Interviewer: What is the target, and where does the binder sit?

Designer: It is a BppU N-terminal domain-containing protein from Veillonella, possibly just one domain of it. The binder, a nanobody, sits against several strands and neighbouring loops. All structures and binding outcomes here are computed predictions, not measurements.

Interviewer: The target sequence is: MAKKGKSHAAEYDFTLDQGSDYRFQLEIYNSDDTPKDITKNTYVCKIRRDAEDEEVLTEAVATIISNNIVEFHFRDEDTGNIDTDGLNYQELTEATYDILQITPDGEVTRLVNGFCSVSPGISYH

The starting nanobody, numbered sequentially along its chain, is: DVQLVESGGGLVQAGGSLRVSCAASGRTSSINTMGWFRQAPGKEREFVAAISLEQNIRYYADSVKGRFTISRDSAKNTVYLQMNSLKPEDTAVYYCAASRRSAFLSSPREDVYDYWGQGTQVTVSS

The predicted pose of the binder on its target:
Amino acid sequence: MAKKGKSHAAEYDFTLDQGSDYRFQLEIYNSDDTPKDITKNTYVCKIRRDAEDEEVLTEAVATIISNNIVEFHFRDEDTGNIDTDGLNYQELTEATYDILQITPDGEVTRLVNGFCSVSPGISYH
Amino acid sequence: DVQLVESGGGLVQAGGSLRVSCAASGRTSSINTMGWFRQAPGKEREFVAAISLEQNIRYYADSVKGRFTISRDSAKNTVYLQMNSLKPEDTAVYYCAASRRSAFLSSPREDVYDYWGQGTQVTVSS
Repeated sequence: MAKKGKSHAAEYDFTLDQGSDYRFQLEIYNSDDTPKDITKNTYVCKIRRDAEDEEVLTEAVATIISNNIVEFHFRDEDTGNIDTDGLNYQELTEATYDILQITPDGEVTRLVNGFCSVSPGISYH
Repeated sequence: DVQLVESGGGLVQAGGSLRVSCAASGRTSSINTMGWFRQAPGKEREFVAAISLEQNIRYYADSVKGRFTISRDSAKNTVYLQMNSLKPEDTAVYYCAASRRSAFLSSPREDVYDYWGQGTQVTVSS
């Protein structure tokens, strides 16, 4: 397999505060701009230290909330369990994430990828 | 290089609707994300909505969910922001922005965007 060159900037895309909830919603459309019926799909959003690392730092709970809207929820108990490299509140652990769509037929598509930073929790859950 | 030109701003009554447009020209094949920001007098510029051009995924700030819709034309050179149920708090200059980056969840961050328009004024009267 041909090796991809550097295609991503070394920047943080969003921040998870360890021990806090984080939610976001995506509205998904077909290429013809009609709402996509996603109600039979499965969505996966995992955070890892490196794209090639088998260890999952945490995973969002994905909930389909309408025909074309999916919500991802990183729960406070799940973000609280992340093993961070940081020594204080201001030091961030750099990680990667993606969002996969899986159809009932098992077809997998990567919808989104990027970087995530994890801010260590002071309260230590 | 990429140039972004907004249009469609104006004066509208509270509860009304308005559609703003952003036309992109130049080297548009490198653009992966387009978004809308707004800035009210005396406030920091804030994220409104973004669209992934390749995957056609849309993302909204909480303050506009259910009222605003971001969309694109089939050529993907123009994006729209349909603003319904407008409130006086929506009064702002609305800016179009474009990013070469594929990291869509960073779309609320201004530093992700490489290109910006001059803005279009939207005024919502009570």

What does the substitution S106L do?

Designer: Ser106, in CDR3, only grazes the target's Tyr12, Asp13 and Phe14. Predicted binding is improved, and this becomes the parent. The pose shifts, with leucine packing against target Phe14, Phe24 and Tyr97 and making a backbone hydrogen bond to Tyr22. Binder Gln55 gains a hydrogen bond to the backbone of target Leu111. Leucine probably fills an aromatic patch that serine is too small and polar to use.

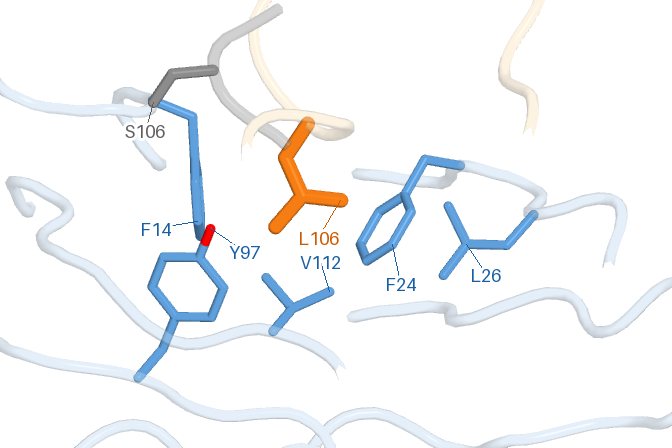
S106L near target Phe14, Phe24 and Tyr97, with the old binder overlaid on the new pose; old side chains are gray, new ones orange and target residues blue. In every panel, a dashed line is a polar contact in that particular model; some don't hold up in repeat predictions, and the text doesn't count them.

Interviewer: What about N56W?

Designer: Asn56, in CDR2, pairs backbone to backbone with target Tyr29, packs against it, and hydrogen-bonds to Asp33 and the Asn30 backbone. Tryptophan is predicted to bind far worse, with no reliable pose. Its bulky ring probably cannot reproduce those polar contacts.

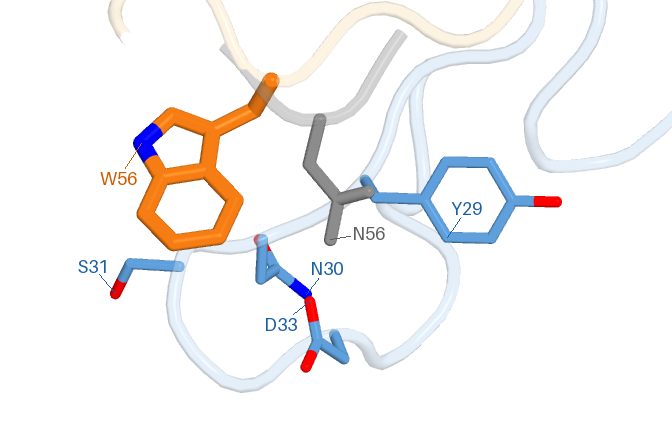
N56W beside target Tyr29, Asn30 and Asp33.

Interviewer: And N56D+R58L+F104Y+S107Q?

Designer: Besides Asn56, this replaces Arg58, which pairs with the backbone of target Glu27, lies against Tyr29 and forms a salt bridge with Asp33. Phe104 brushes target Asp13, while Ser107 packs on it and hydrogen-bonds to its backbone. Predicted binding is sharply reduced, and the placement becomes uncertain. Adding negative charge and removing positive charge near Asp33 may hurt, but no single substitution can be blamed.

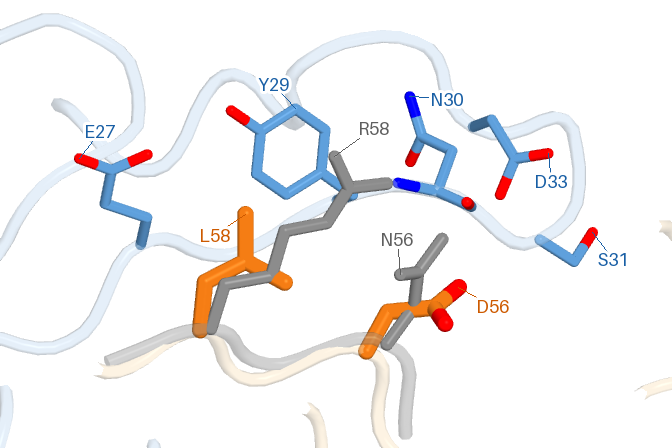
N56D and R58L overlaid on the parent's pose, near target Glu27, Tyr29 and Asp33.

Interviewer: How does Y59E fare?

Designer: Tyr59, in CDR2, rests against target Phe24. The substitution is predicted to impair binding severely, leaving no dependable pose. A carboxylate is probably a poor neighbour for that nonpolar ring.

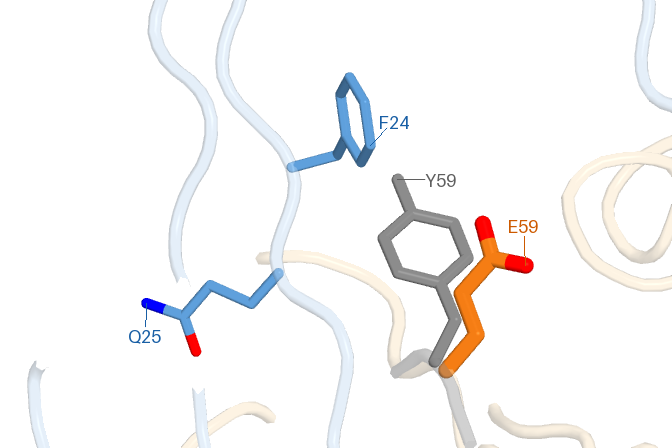
Y59E near target Phe24 and Gln25.

Interviewer: What happens with I57Y?

Designer: Ile57, also in CDR2, packs against target Leu26 and Leu111. Predicted binding is greatly reduced, and no convincing complex emerges. The space by those leucines may suit a compact aliphatic group better than a long aromatic one.

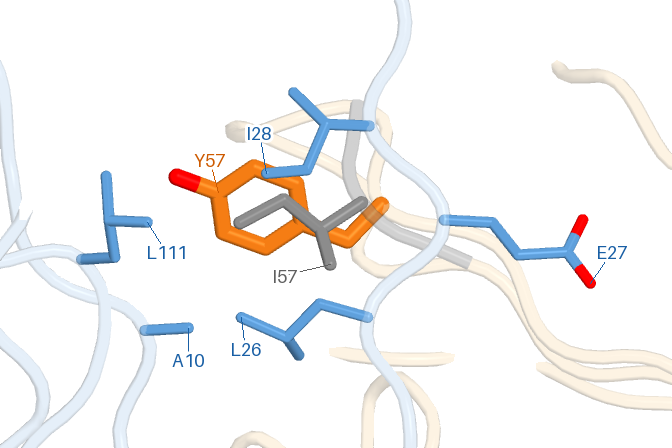
I57Y with target Leu26, Ile28 and Leu111.

Interviewer: And L106N?

Designer: Leu106 sits against the target's Phe14, Phe24 and Tyr97. Asparagine is predicted to bind worse. The pose shifts and it packs on target Tyr12 instead, while binder Gln55, Lys65 and Arg109 lose hydrogen bonds. Since asparagine is close to leucine in size, the patch seems to favor nonpolar character.

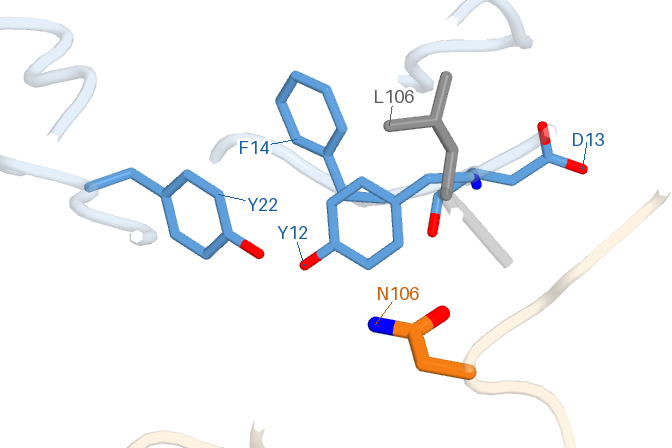
L106N near target Tyr12, Phe14 and Tyr22, with the old binder overlaid on the new pose.

Interviewer: What of R58T+Y59F+L106R+R109K?

Designer: Arg58 bridges to target Asp33, Tyr59 touches Phe24, Leu106 occupies the aromatic patch, and Arg109 hydrogen-bonds to the backbone of target Tyr12. The combination is predicted to diminish binding greatly, with no trustworthy pose. Losing the salt bridge and putting charge into the patch are both plausible causes, but this trial cannot separate them.

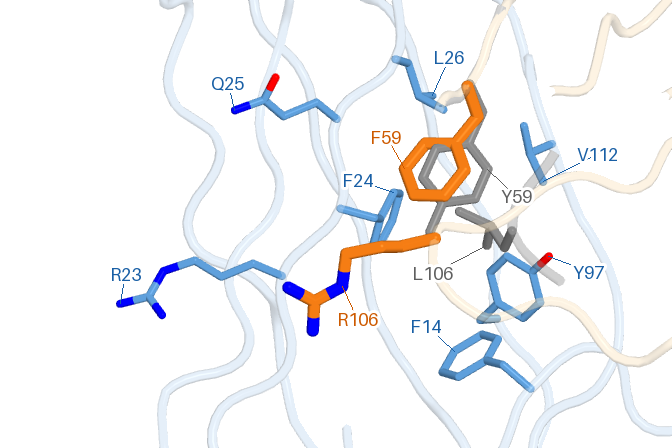
L106R and Y59F overlaid on the parent's pose, near target Phe14, Phe24 and Tyr97.

Interviewer: How about N56Y+A103M+L106E+S107K?

Designer: Asn56 holds the target's Tyr29 to Asp33 stretch, Ala103 skims target Val112, Leu106 fills the patch, and Ser107 engages target Asp13. This variant is predicted to bind much worse. In a shifted pose, Tyr56 keeps the backbone pairing and packs on target Tyr29 and Ser31, but lacks the bonds to Asn30 and Asp33. Met103 and Glu106 hardly reach the target, and Lys107 has no stable contact. Losses in both CDRs probably contribute.

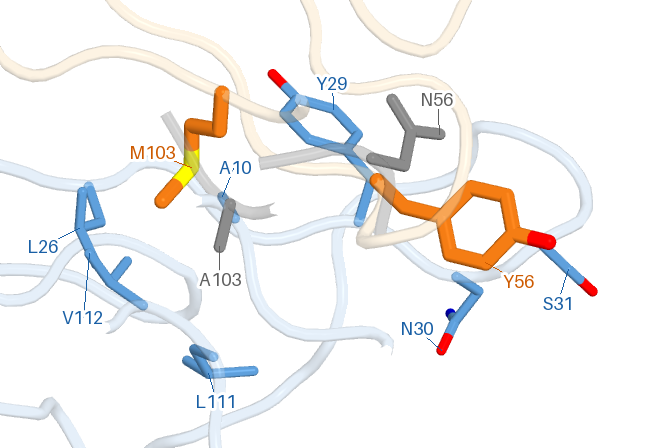
N56Y and A103M with target Tyr29, Ser31 and Val112.

Interviewer: What does N56V do alone?

Designer: It removes the amide beside target Asn30 and Asp33. Predicted binding is strongly reduced, and the pose is unresolved. Valine is small but has no side-chain hydrogen bonding, so excess bulk is probably not the only problem here.

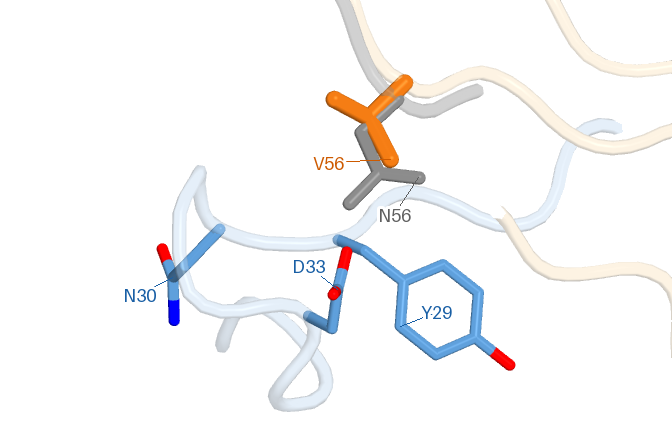
N56V overlaid on the parent's pose, beside target Tyr29, Asn30 and Asp33.

Interviewer: And N56Q?

Designer: This lengthens the side chain at those same contacts by one carbon, keeping the amide. It is predicted to impair binding heavily, again without a reliable pose. The site apparently needs asparagine's reach as well as its chemistry.

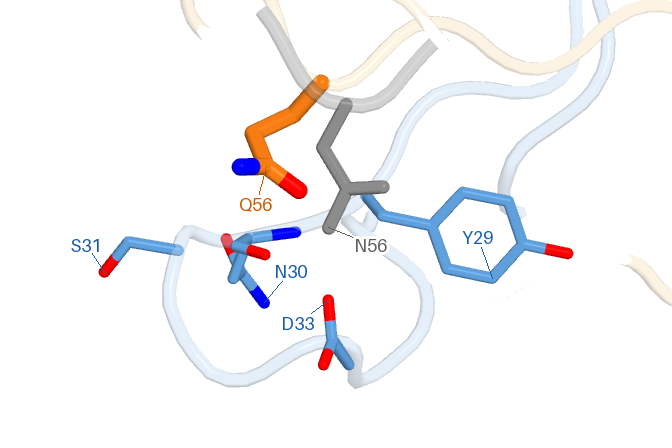
N56Q with target Tyr29, Asn30 and Asp33.

Interviewer: What about I57D?

Designer: Ile57's partners are target Leu26 and Leu111. With aspartate, predicted binding is drastically reduced and the placement is uncertain. Burying a charge against leucines is likely costly. Together with tyrosine, this suggests that both shape and hydrophobicity matter.

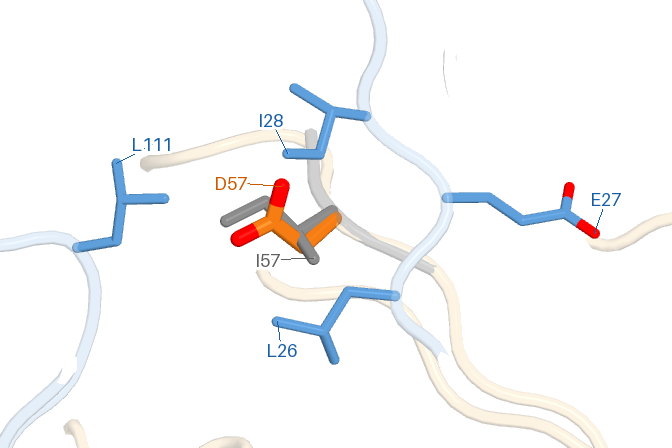
I57D overlaid on the parent's pose, near target Leu26 and Leu111.

Interviewer: How does R58N turn out?

Designer: Arg58 spans target Glu27, Tyr29 and Asp33. Asparagine is predicted to bind far worse, yielding no credible pose. Short and neutral, it cannot supply the salt bridge, which may explain the loss.

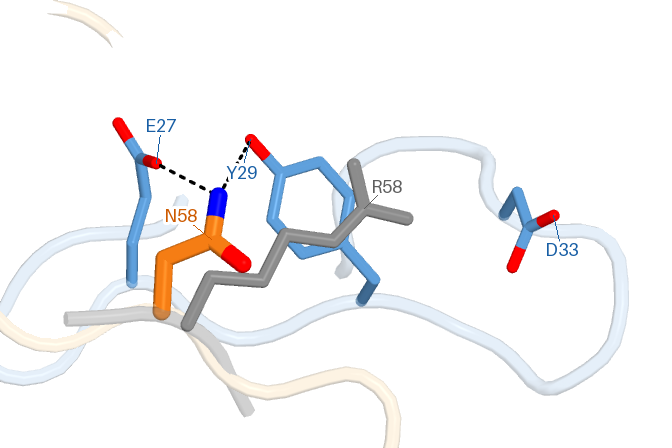
R58N beside target Glu27, Tyr29 and Asp33.

Interviewer: And R58W?

Designer: The arginine lies along target Tyr29 as well as reaching Asp33. Tryptophan is predicted to diminish binding steeply, and no pose is dependable. A large packing surface apparently cannot replace a flexible, positive side chain.

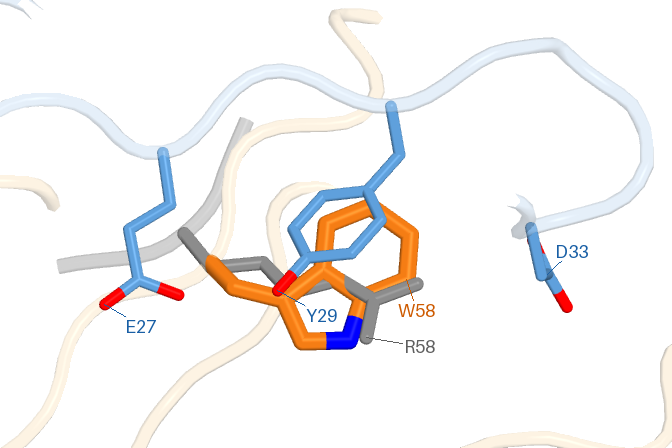
R58W near target Glu27, Tyr29 and Asp33.

Interviewer: What about R58E?

Designer: That reverses the charge facing target Asp33. Predicted binding is severely reduced, with no clear placement. Repulsion from Asp33 and Glu27 is plausible, though the neutral replacements suggest that losing arginine is enough.

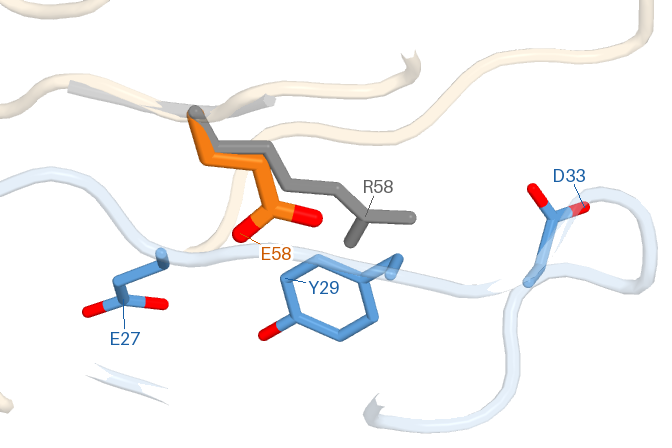
R58E overlaid on the parent's pose, by target Glu27, Tyr29 and Asp33.

Interviewer: What happens with Q55G+R101S+S107L+D111S?

Designer: Gln55 bonds to the backbone of target Leu111, and Arg101 forms salt bridges with target Glu11 and Asp13. Ser107 also engages Asp13, and Asp111 grazes target Ala10. Predicted binding is essentially unchanged, so the parent stays. Leu107 packs on target Asp13 and Phe14, Gly55 brushes Tyr29, and neither new serine holds a contact. Binder Asn56 also loses its packing on Tyr29 and its bonds to Asn30 and Asp33. The new packing may compensate, but the contacts don't fully explain this tolerance.

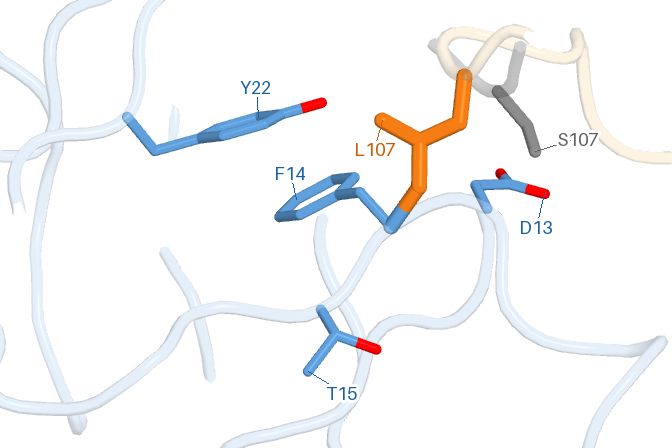
S107L with target Asp13, Phe14 and Tyr22.

Interviewer: And Q55L?

Designer: It replaces the CDR2 glutamine that hydrogen-bonds to target Leu111. Leucine is predicted to boost binding, and this becomes the parent. It packs on Leu111, probably extending the nonpolar contact made by binder Ile57. Elsewhere, binder Arg109 moves from target Tyr12 to Glu11, Arg101 loses its Glu11 salt bridge, and Tyr59 leaves target Phe24.

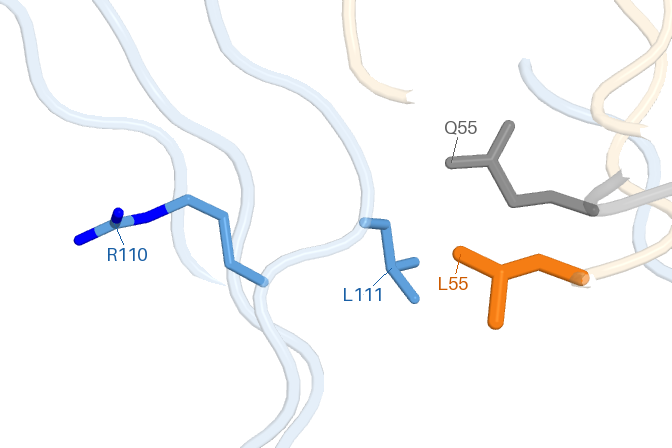
Q55L beside target Arg110 and Leu111.

Interviewer: What does S102A+L105V+L106M+D111R do?

Designer: In CDR3, Ser102 has no lasting contact, Leu105 skims target Val112, Leu106 now packs on target Phe24 and Tyr97, and Asp111 grazes target Glu11. Predicted binding is improved, and all four carry forward. Met106 reaches target Phe14, Phe24, Leu26, Tyr97 and Val112, while the other new residues touch little or nothing. Binder Arg101 gains bonds to target Glu11 and Asp13, and Arg109 returns to Tyr12. Flexible methionine may fill the patch better, but its contribution is not isolated.

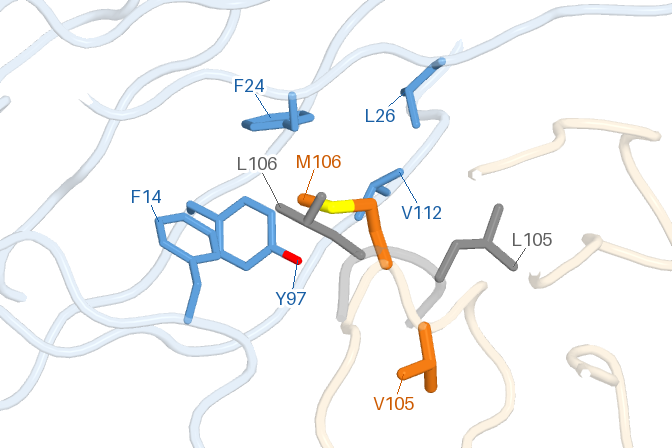
L106M and L105V with target Phe14, Phe24, Leu26, Tyr97 and Val112.

Interviewer: Which design is best overall?

Designer: That one, Q55L+S102A+L105V+L106M+D111R relative to the start. It is predicted to bind far better than the starting nanobody, with a confidently modelled interface.

Its sequence is: DVQLVESGGGLVQAGGSLRVSCAASGRTSSINTMGWFRQAPGKEREFVAAISLELNIRYYADSVKGRFTISRDSAKNTVYLQMNSLKPEDTAVYYCAASRRAAFVMSPRERVYDYWGQGTQVTVSS

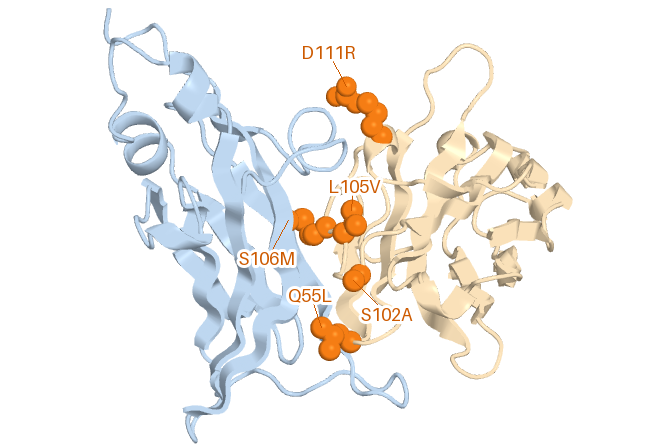
The final complex, with the target pale blue, the binder pale orange and side chains that differ from the start as orange spheres.

Interviewer: What does this target want from a binder?

Designer: The predictions favor a CDR2 that pairs with the backbone of target Glu27 and Tyr29, with Asn56 and Arg58 facing Asp33, backed by framework Arg72. They favor aliphatic side chains on the nonpolar surfaces: Leu55 against target Leu111, Ile57 against Leu26 and Leu111, and methionine or leucine at binder position 106 in the aromatic patch. Binder Arg101, Ser107 and Arg109 meet the target's Glu11 to Asp13 loop, though positions 101 and 107 appear more tolerant. The predictions argue against replacing Asn56 or Arg58, bulk or charge at 57, negative charge at 59, and polar side chains at 106.